# Nanobody substitutions against a cellobiose-specific PTS IIB component

The target was the cellobiose-specific IIB component of the PTS system from Marinilactibacillus.

Target sequence: MSRKHILLICATGMSTNMLVSKMRKAAEKHKLEVNITAVSANDADARLISEEIDIILLGPQVRYMKSKFLKKVEEKQIEVHVIETKDYGMMNADKILLEVLNGTEKNTDE

Starting nanobody, numbered sequentially along the chain: QVQLQESGGGLVQAGGSLRLSCAASGSKSRILYMGWYRQAPGKQREFVAISLTRLTNYAGSVKGRFTISRDNAKNTVYLQMNSLEPEDTAVYYCNVYVSNSEYWGQGTQVTVSA

Predicted structure:
């Protein structure tokens, strides 16, 4: 059984912890078996080595790092997405979680 | 204003199979998940299965016997139910999530006789 692991990479702070907590509650509410964890950008490399990650979600404050992480995981089955500034600021946890688990529009979902 | 149309319920012997369908219409936005819940008489509604593009989950009591699948072009979700047992007797409800809202079907009865 493969449990998806979403790693949120953000600047540090209380908002990151709150968003992770809300996303975990959304996962429980929607009956989704998913691990959701967070790490600061400075510690992300170590986390990617020590854990199996399926999806990287970048907070908007670190969106400039997207190309770095895309290169770092280019030979792995890891997706990299940036959380929209509006969704992060409003802590739209249900939307963030469900959209990333469903992919972008017009991708190959079945 | 999403409308759900369920079908496929009925009476079946233990050990048998049924396939439920639920077609969603009226949505202007992408449906984010589709799923199934069930409610036996005198019991609380319980989770059965959920389908997203990158994730499928089942209640432990139905793993290995039930399979959820989805046709996104038709906005239709299916529940293939195999090796049915009398304990699976319930009203089965389709459930979809669109634009921060949950929508529910009216339910279809599944009865499994011993």
């Amino acid at each position: 059984m493969s449990r998806k692991h979403i790693l949120l990479i953000c600047a540090t702070g209380m908002s990151t912890n709150m968003l992770v907590s809300k996303m975990r509650k959304a996962a429980e509410k929607h009956k989704l078996e998913v691990n959701i964890t967070a790490v600061s950008a400075n510690d992300a490399d170590a986390r990617l080595i020590s854990e199996e990650i399926d999806i990287i979600l970048l907070g908007p404050q670190v969106r400039y790092m997207k190309s770095k992480f895309l290169k770092k995981v280019e030979e792995k089955q890891i997706e990299v997405h940036v959380i929209e500034t509006k969704d992060y600021g409003m802590m739209n946890a249900d939307k963030i979680l469900l959209e990333v688990l469903n992919g972008t529009e017009k991708n190959t979902d079945e | 204003q999403v409308q759900l149309q369920e079908s496929g319920g009925g009476l079946v012997q233990a050990g048998g199979s049924l396939r439920l369908s639920c077609a969603a219409s009226g949505s202007k936005s992408r449906i984010l998940y589709m799923g199934w819940y069930r409610q036996a008489p005198g019991k609380q509604r319980e989770f059965v299965a959920i389908s997203l593009t990158r994730l499928t989950n089942y209640a432990g009591s139905v793993k290995g016997r039930f399979t959820i699948s989805r046709d996104n072009a038709k906005n239709t979700v299916y529940l293939q139910m195999n090796s049915l047992e009398p304990e699976d007797t319930a009203v089965y409800y389709c459930n979809v999530y669109v634009s921060n809202s949950e929508y529910w079907g009216q339910g279809t009865q599944v009865t499994v006789s011993a």

All structures and binding outcomes described here were computed, and none was measured.

## Round 1: Y33→E, R54→K, Y97→H

With Y33→E, R54→K and Y97→H, the nanobody was expected to be a weaker binder than the template, the best design so far. Its Y33 (CDR1) and Y97 (CDR3) had packed against target H30 and L98, while its R54 (CDR2) had formed a salt bridge with target E79. The variant could not be placed reliably, but losing both tyrosines may have uncovered a hydrophobic patch. The starting design remained the template.

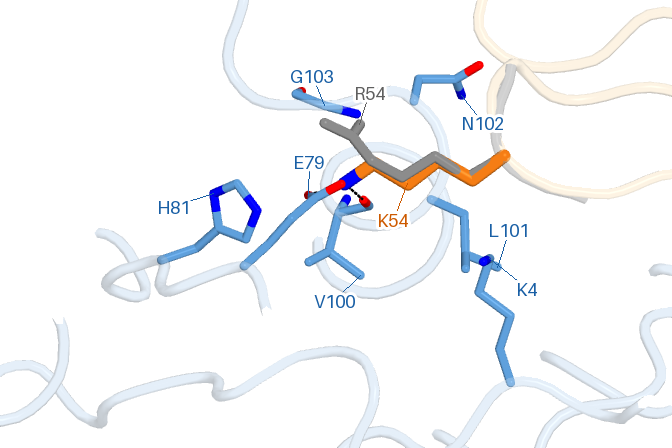
R54→K is shown with the old side chain in gray, the new one in orange and target residues, including E79, V100 and L101, in blue. In every panel, a dashed line is a polar contact in that particular model; the text counts only contacts that most of the models share.

## Round 2: I50→L, R54→H, N57→H

The CDR2 substitutions I50→L, R54→H and N57→H were expected to make a far weaker binder and were discarded. Binder I50 had rested on target L32, and binder N57 had hydrogen-bonded to the backbone of target K31. No dependable model of the new complex emerged, so the cause stayed unresolved.

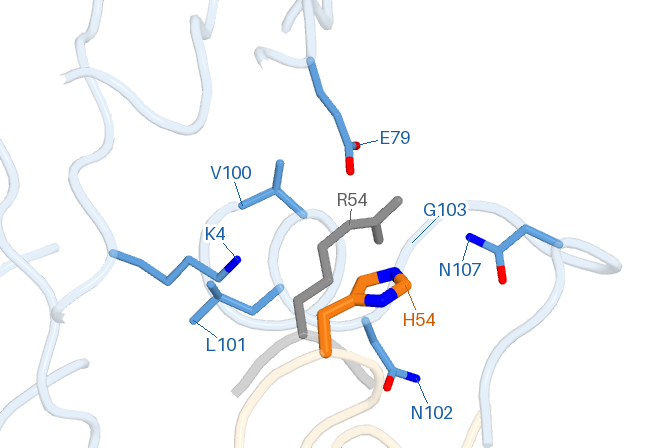
R54→H is shown near target E79, V100 and L101, with the variant laid onto the template's pose.

## Round 3: Y33→R, L55→I, S101→R

Y33→R, L55→I and S101→R gave a nanobody expected to bind about as well as the template, which was retained. Binder R33 preserved the tyrosine's hydrogen bond and packing with target H30 but left target L98. In CDR2, isoleucine at 55 kept target L101 and lost target L32. Binder position 101, in CDR3, had no lasting contact in either form.

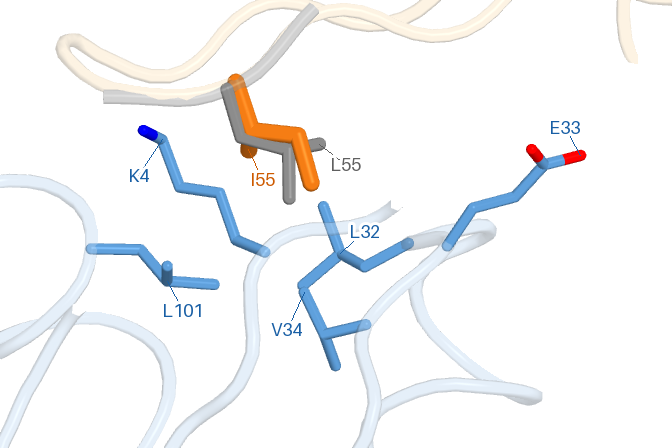
L55→I is shown beside target K4, L32 and L101.

## Round 4: Y33→L, L52→E, L55→K

A far weaker binder was expected from Y33→L, L52→E and L55→K, and the set was dropped. Binder L52 (CDR2) and L55 had together covered target L32, L98 and L101. The variant's placement was uncertain, but charges probably suited these leucines poorly, and leucine at 33 could not hydrogen-bond to target H30 as tyrosine had.

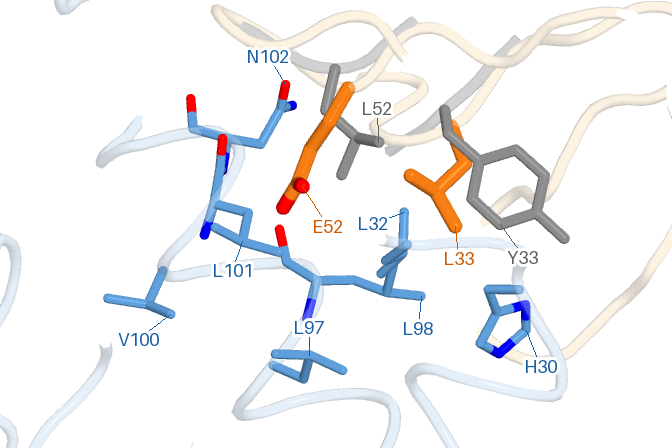
L52→E and Y33→L are shown near target H30, L98 and L101, with the variant superimposed on the template's pose.

## Round 5: I50→N

I50→N alone was expected to yield a far weaker binder and was not kept. The isoleucine had packed against target L32, whereas the asparagine variant had no well-defined binding position. With the neighboring residues unchanged, a polar amide apparently could not make up for that hydrophobic contact.

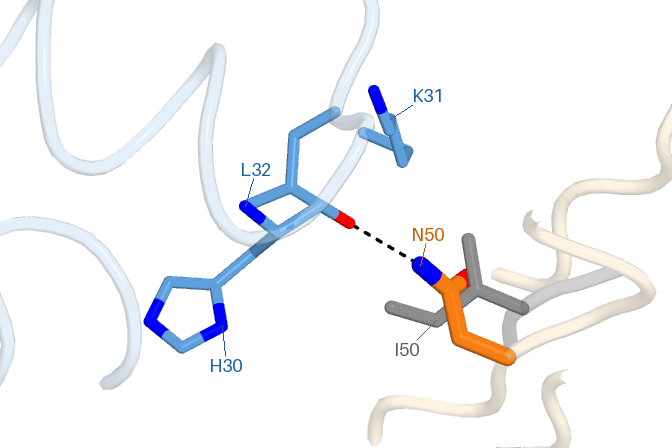
I50→N is shown next to target H30, K31 and L32.

## Round 6: L55→R

The L55→R variant was expected to be a far weaker binder, leaving the template unchanged. The leucine had lain against target L32 and L101, and no trustworthy complex was obtained with arginine. A long, charged side chain was probably a poor match for this nonpolar surface.

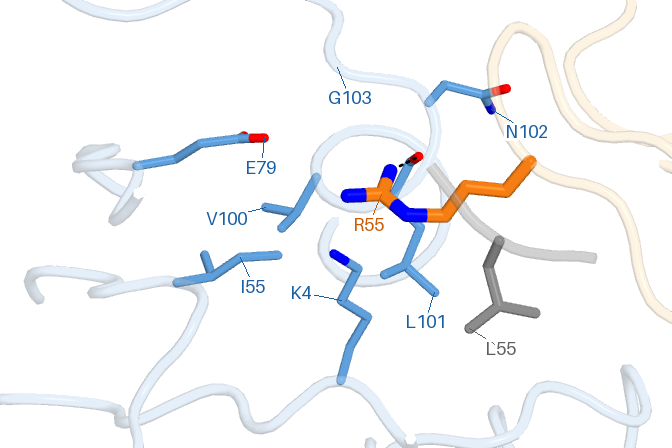
L55→R is shown near target K4, E79 and L101.

## Round 7: N57→K, Y97→T, N100→Q

N57→K, Y97→T and N100→Q produced what was expected to be a far weaker binder, and none was retained. The variant's position could not be established. Threonine may have been too small to cover target H30 and L98, and lysine may have disrupted the hydrogen bond from binder position 57 to the target K31 backbone. Binder N100, in CDR3, had made no persistent contact.

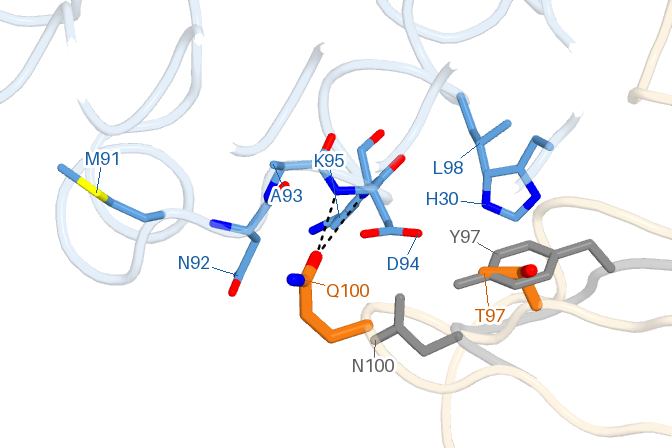
Y97→T and N100→Q are shown near target H30, D94, K95 and L98.

## Round 8: R54→L

With R54→L, the nanobody was expected to be a stronger binder, and it became the template. Leucine preserved the packing and backbone-to-backbone hydrogen bond with target L101. The salt bridge to target E79 and the hydrogen bond to the target V100 backbone disappeared, as did the bond from binder R30 (CDR1) to the target G103 backbone.

The lost contacts did not explain the gain. Exposed salt bridges often contribute little, however, and leucine may have covered target L101 at a lower cost in desolvation and flexibility.

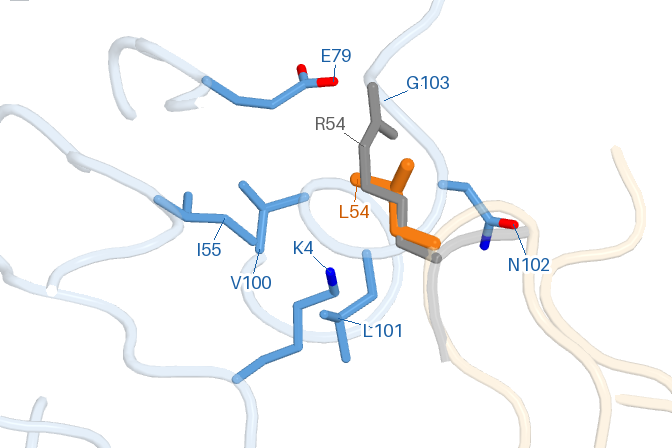
R54→L is shown among target E79, V100, L101 and N102.

## Round 9: R30→Q, Y33→R, L55→I

R30→Q, Y33→R and L55→I were expected to make a weaker binder than the new template and were set aside. Binder position 30 only grazed the target before and after. Binder R33 still packed on target H30 and L98, but its hydrogen bond went to the H30 backbone, and binder I55 lost target L32. These modest shifts did not single out a cause.

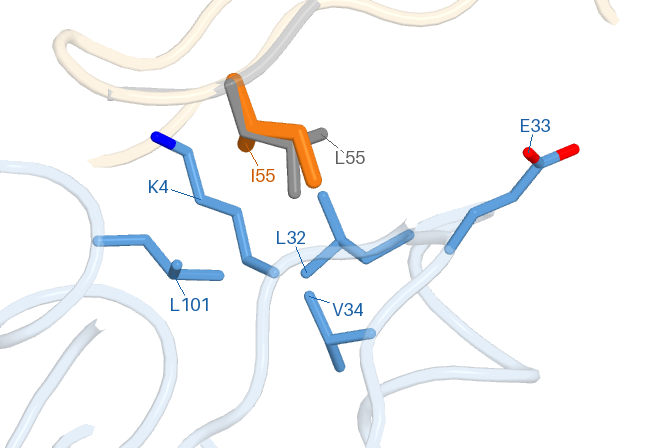
L55→I is shown with target L32, V34 and L101.

## Round 10: Y33→R, I50→N, T53→N

The combination of Y33→R, I50→N and T53→N was expected to be a stronger binder and replaced the template. Binder R33 gave up the tyrosine's packing but still hydrogen-bonded to target H30, and binder N50 traded packing on target L32 for a hydrogen bond to the H30 backbone. In CDR2, binder N53 stayed on target N102, with its side chain now bonding to that residue's backbone. Binder N57 moved its hydrogen bond from the target K31 backbone to that of E33 and packed on target L32.

Since I50→N alone had been unfavorable in round 5, its effect appeared to depend on context. Replacing the tyrosine at 33 may have let the asparagine reach the target backbone, although the template also differed at position 54.

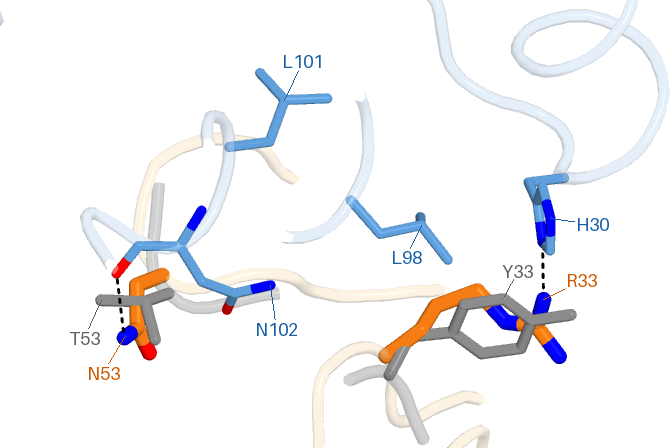
T53→N and Y33→R are shown against target H30, L98, L101 and N102.

## Round 11: L32→W, L54→W, L55→Y

Introducing L32→W, L54→W and L55→Y was expected to give a far weaker binder, so the template stood. Binder L32 (CDR1) had packed on target L98, and binder L54 and L55 had both met target L101. The model could not settle on a binding position, possibly because the aromatic rings crowded a surface that had accommodated leucines.

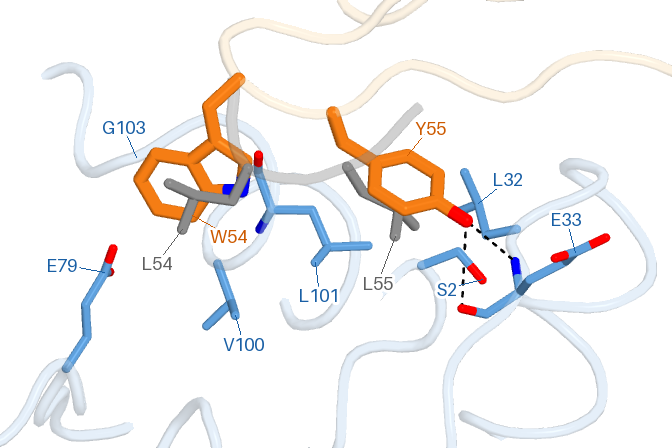
L54→W and L55→Y are shown near target L32, E79 and L101.

## Round 12: L52→I, L55→Y, Y97→E

The variant carrying L52→I, L55→Y and Y97→E was expected to be a far weaker binder and was discarded. Binder L52 had fitted against target L98, L101 and N102. No reliable complex was available for comparison, but altered branching at 52, extra bulk at 55 or a charge facing target L98 from position 97 could each have contributed.

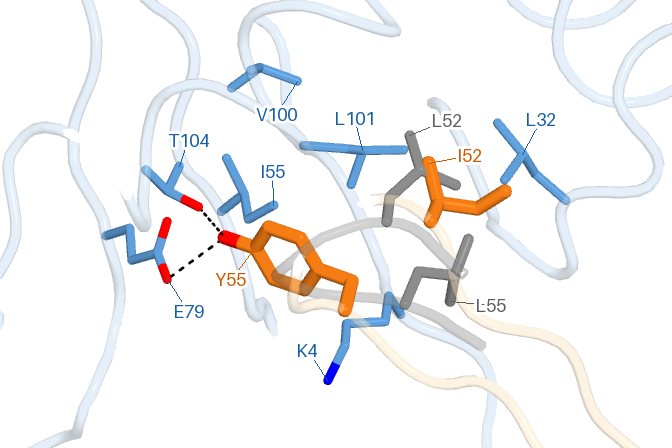
L55→Y and L52→I are shown near target K4, L32 and L101.

## Round 13: R33→G, L52→G, L54→F

R33→G, L52→G and L54→F led to an expected far weaker binder, with no credible placement, and were not adopted. The glycines removed the side chain that had hydrogen-bonded to target H30 and the one that had covered target L98 and L101. Those losses were a plausible cause and left the effect of phenylalanine unknown.

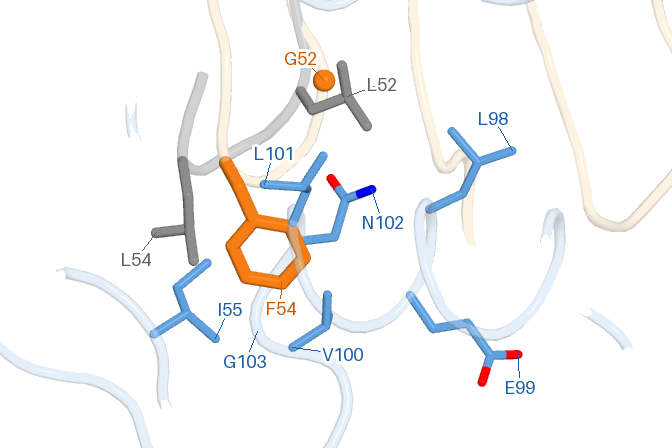
L54→F and L52→G are shown near target L98, L101 and N102, with the variant overlaid on the template's pose.

## Round 14: L52→P, L55→P, Y97→F

With L52→P, L55→P and Y97→F, a far weaker binder was expected, and the template was kept. The nanobody shifted on the target. Binder P52 made no sustained contact, P55 retained only target L101, and binder N53 and L54 lost their main-chain hydrogen bonds to target N102 and L101. Binder F97 still covered target H30 and L98 and added D94, suggesting that the damage came mainly from prolines distorting CDR2.

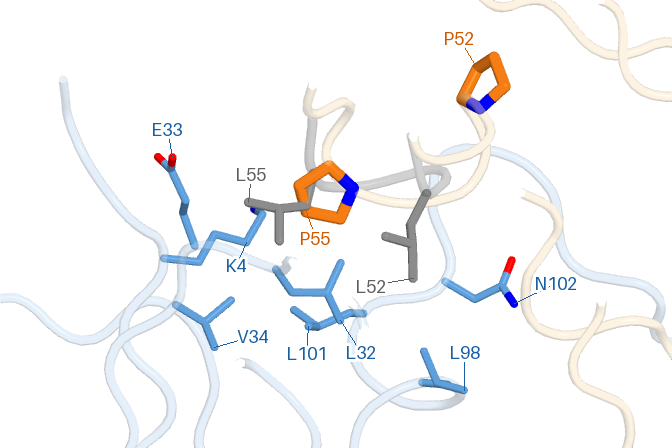
L55→P and L52→P are shown with target L32, L98, L101 and N102.

## Round 15: R30→Y, L32→I, L55→V

R30→Y, L32→I and L55→V were expected to result in a far weaker binder and were dropped. Binder Y30 hydrogen-bonded to the side chain of target N102 rather than its backbone, and binder I32 kept target L98 but lost its main-chain bond to N102. Binder V55 no longer reached target L32, and binder L52 slipped off target L101. The nanobody's grip on this helix end appeared to have loosened.

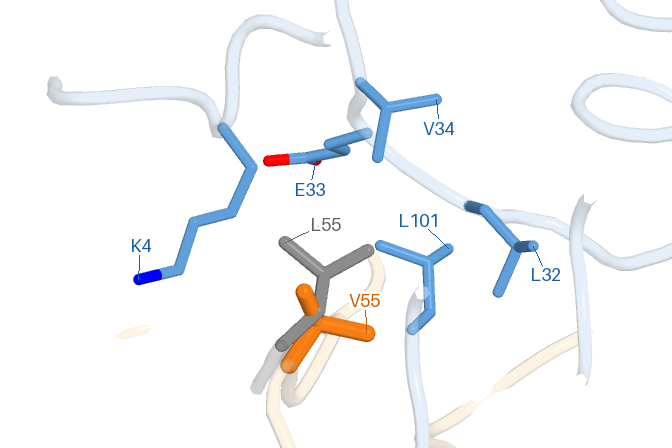
L55→V is shown beside target K4, L32 and L101.

## Round 16: N50→I, N53→I, L55→V

A weaker binder was expected after N50→I, N53→I and L55→V, so the template was unchanged. The isoleucines could not reproduce the asparagines' side-chain hydrogen bonds to the backbones of target H30 and N102, which probably contributed. Binder I50 only brushed the target, binder V55 lost target L32, and binder N57 returned to the target K31 backbone.

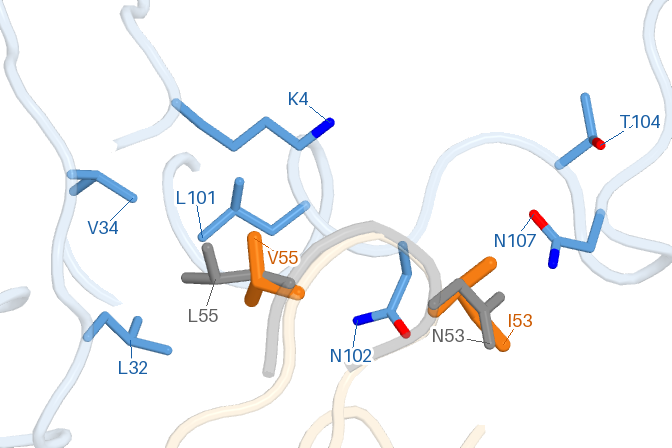
L55→V and N53→I are shown near target L32, L101 and N102.

## Round 17: N53→H, Y58→K, Y97→L

The nanobody with N53→H, Y58→K and Y97→L was expected to be a far weaker binder and was not carried forward. Binder H53 stayed against target N102 but lost the side-chain hydrogen bond to its backbone. Binder L97 scarcely reached target H30 and L98, which the tyrosine had covered. Either loss could have mattered, whereas binder position 58 (CDR2) remained at the margin near target E33.

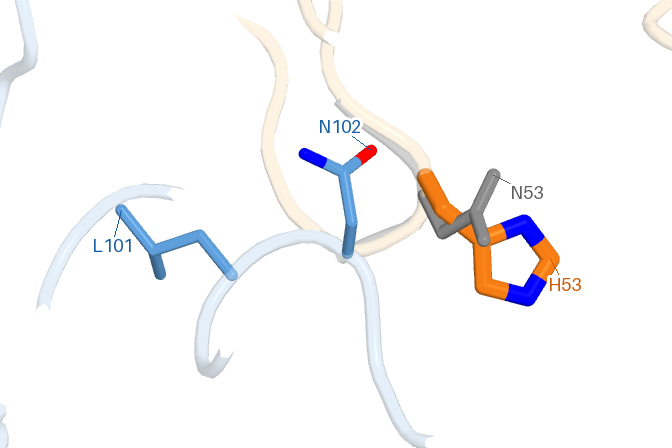
N53→H is shown next to target L101 and N102.

## Round 18: L55→I, S99→G, S101→R

L55→I, S99→G and S101→R gave a nanobody expected to be a stronger binder, and it became the template. Binder I55 retained target L101 while losing target K4 and L32, and binder CDR3 positions 99 and 101 made no stable contact before or after. The contacts therefore did not account for the gain, although an indirect effect on CDR3 conformation was possible.

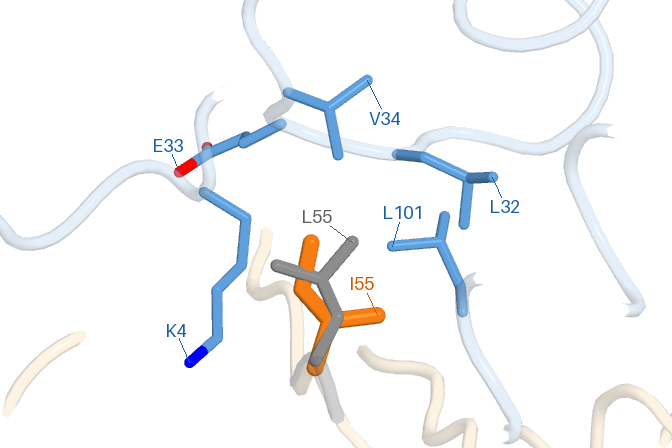
L55→I is shown alongside target K4, L32 and L101.

## Final design and target preferences

The round 18 variant was the best overall and was expected to be a far stronger binder than the starting nanobody, with a confidently modelled interface. It carried Y33→R, I50→N, T53→N, R54→L, L55→I, S99→G and S101→R.

Final nanobody: QVQLQESGGGLVQAGGSLRLSCAASGSKSRILRMGWYRQAPGKQREFVANSLNLITNYAGSVKGRFTISRDNAKNTVYLQMNSLEPEDTAVYYCNVYVGNREYWGQGTQVTVSA

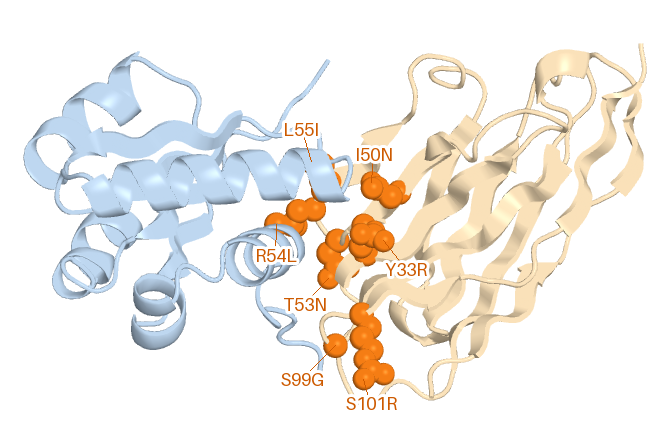
The whole final complex is shown with the target in pale blue, the binder in pale orange and side chains that differ from the start as orange spheres.

The predictions favored medium-sized aliphatic side chains over the target's helical L98 and L101: leucine at binder positions 32, 52 and 54, and leucine or isoleucine at 55. They also favored keeping binder Y97 over target H30 and L98.

Around this core, the preferred design satisfied the target's backbone groups. Binder N50, N53 and N57 hydrogen-bonded to the backbones of target H30, N102 and E33, respectively, and binder R30 to that of G103. Binder R33 engaged the target H30 side chain and was favored together with N50 and N53. The main chain of binder residues 32, 53 and 54 bonded to target L101 and N102. In the framework, F47 packed on target K31 and K63 formed a salt bridge with target E33, while a salt bridge to target E79 appeared dispensable.

The predictions argued against arginine at binder position 55 and against N50 without its accompanying substitutions. Less certainly, because these changes came in groups, they disfavored charge or glycine at 52, proline at 52 and 55, large aromatic rings at 32, 54 and 55, and smaller or charged replacements for Y97.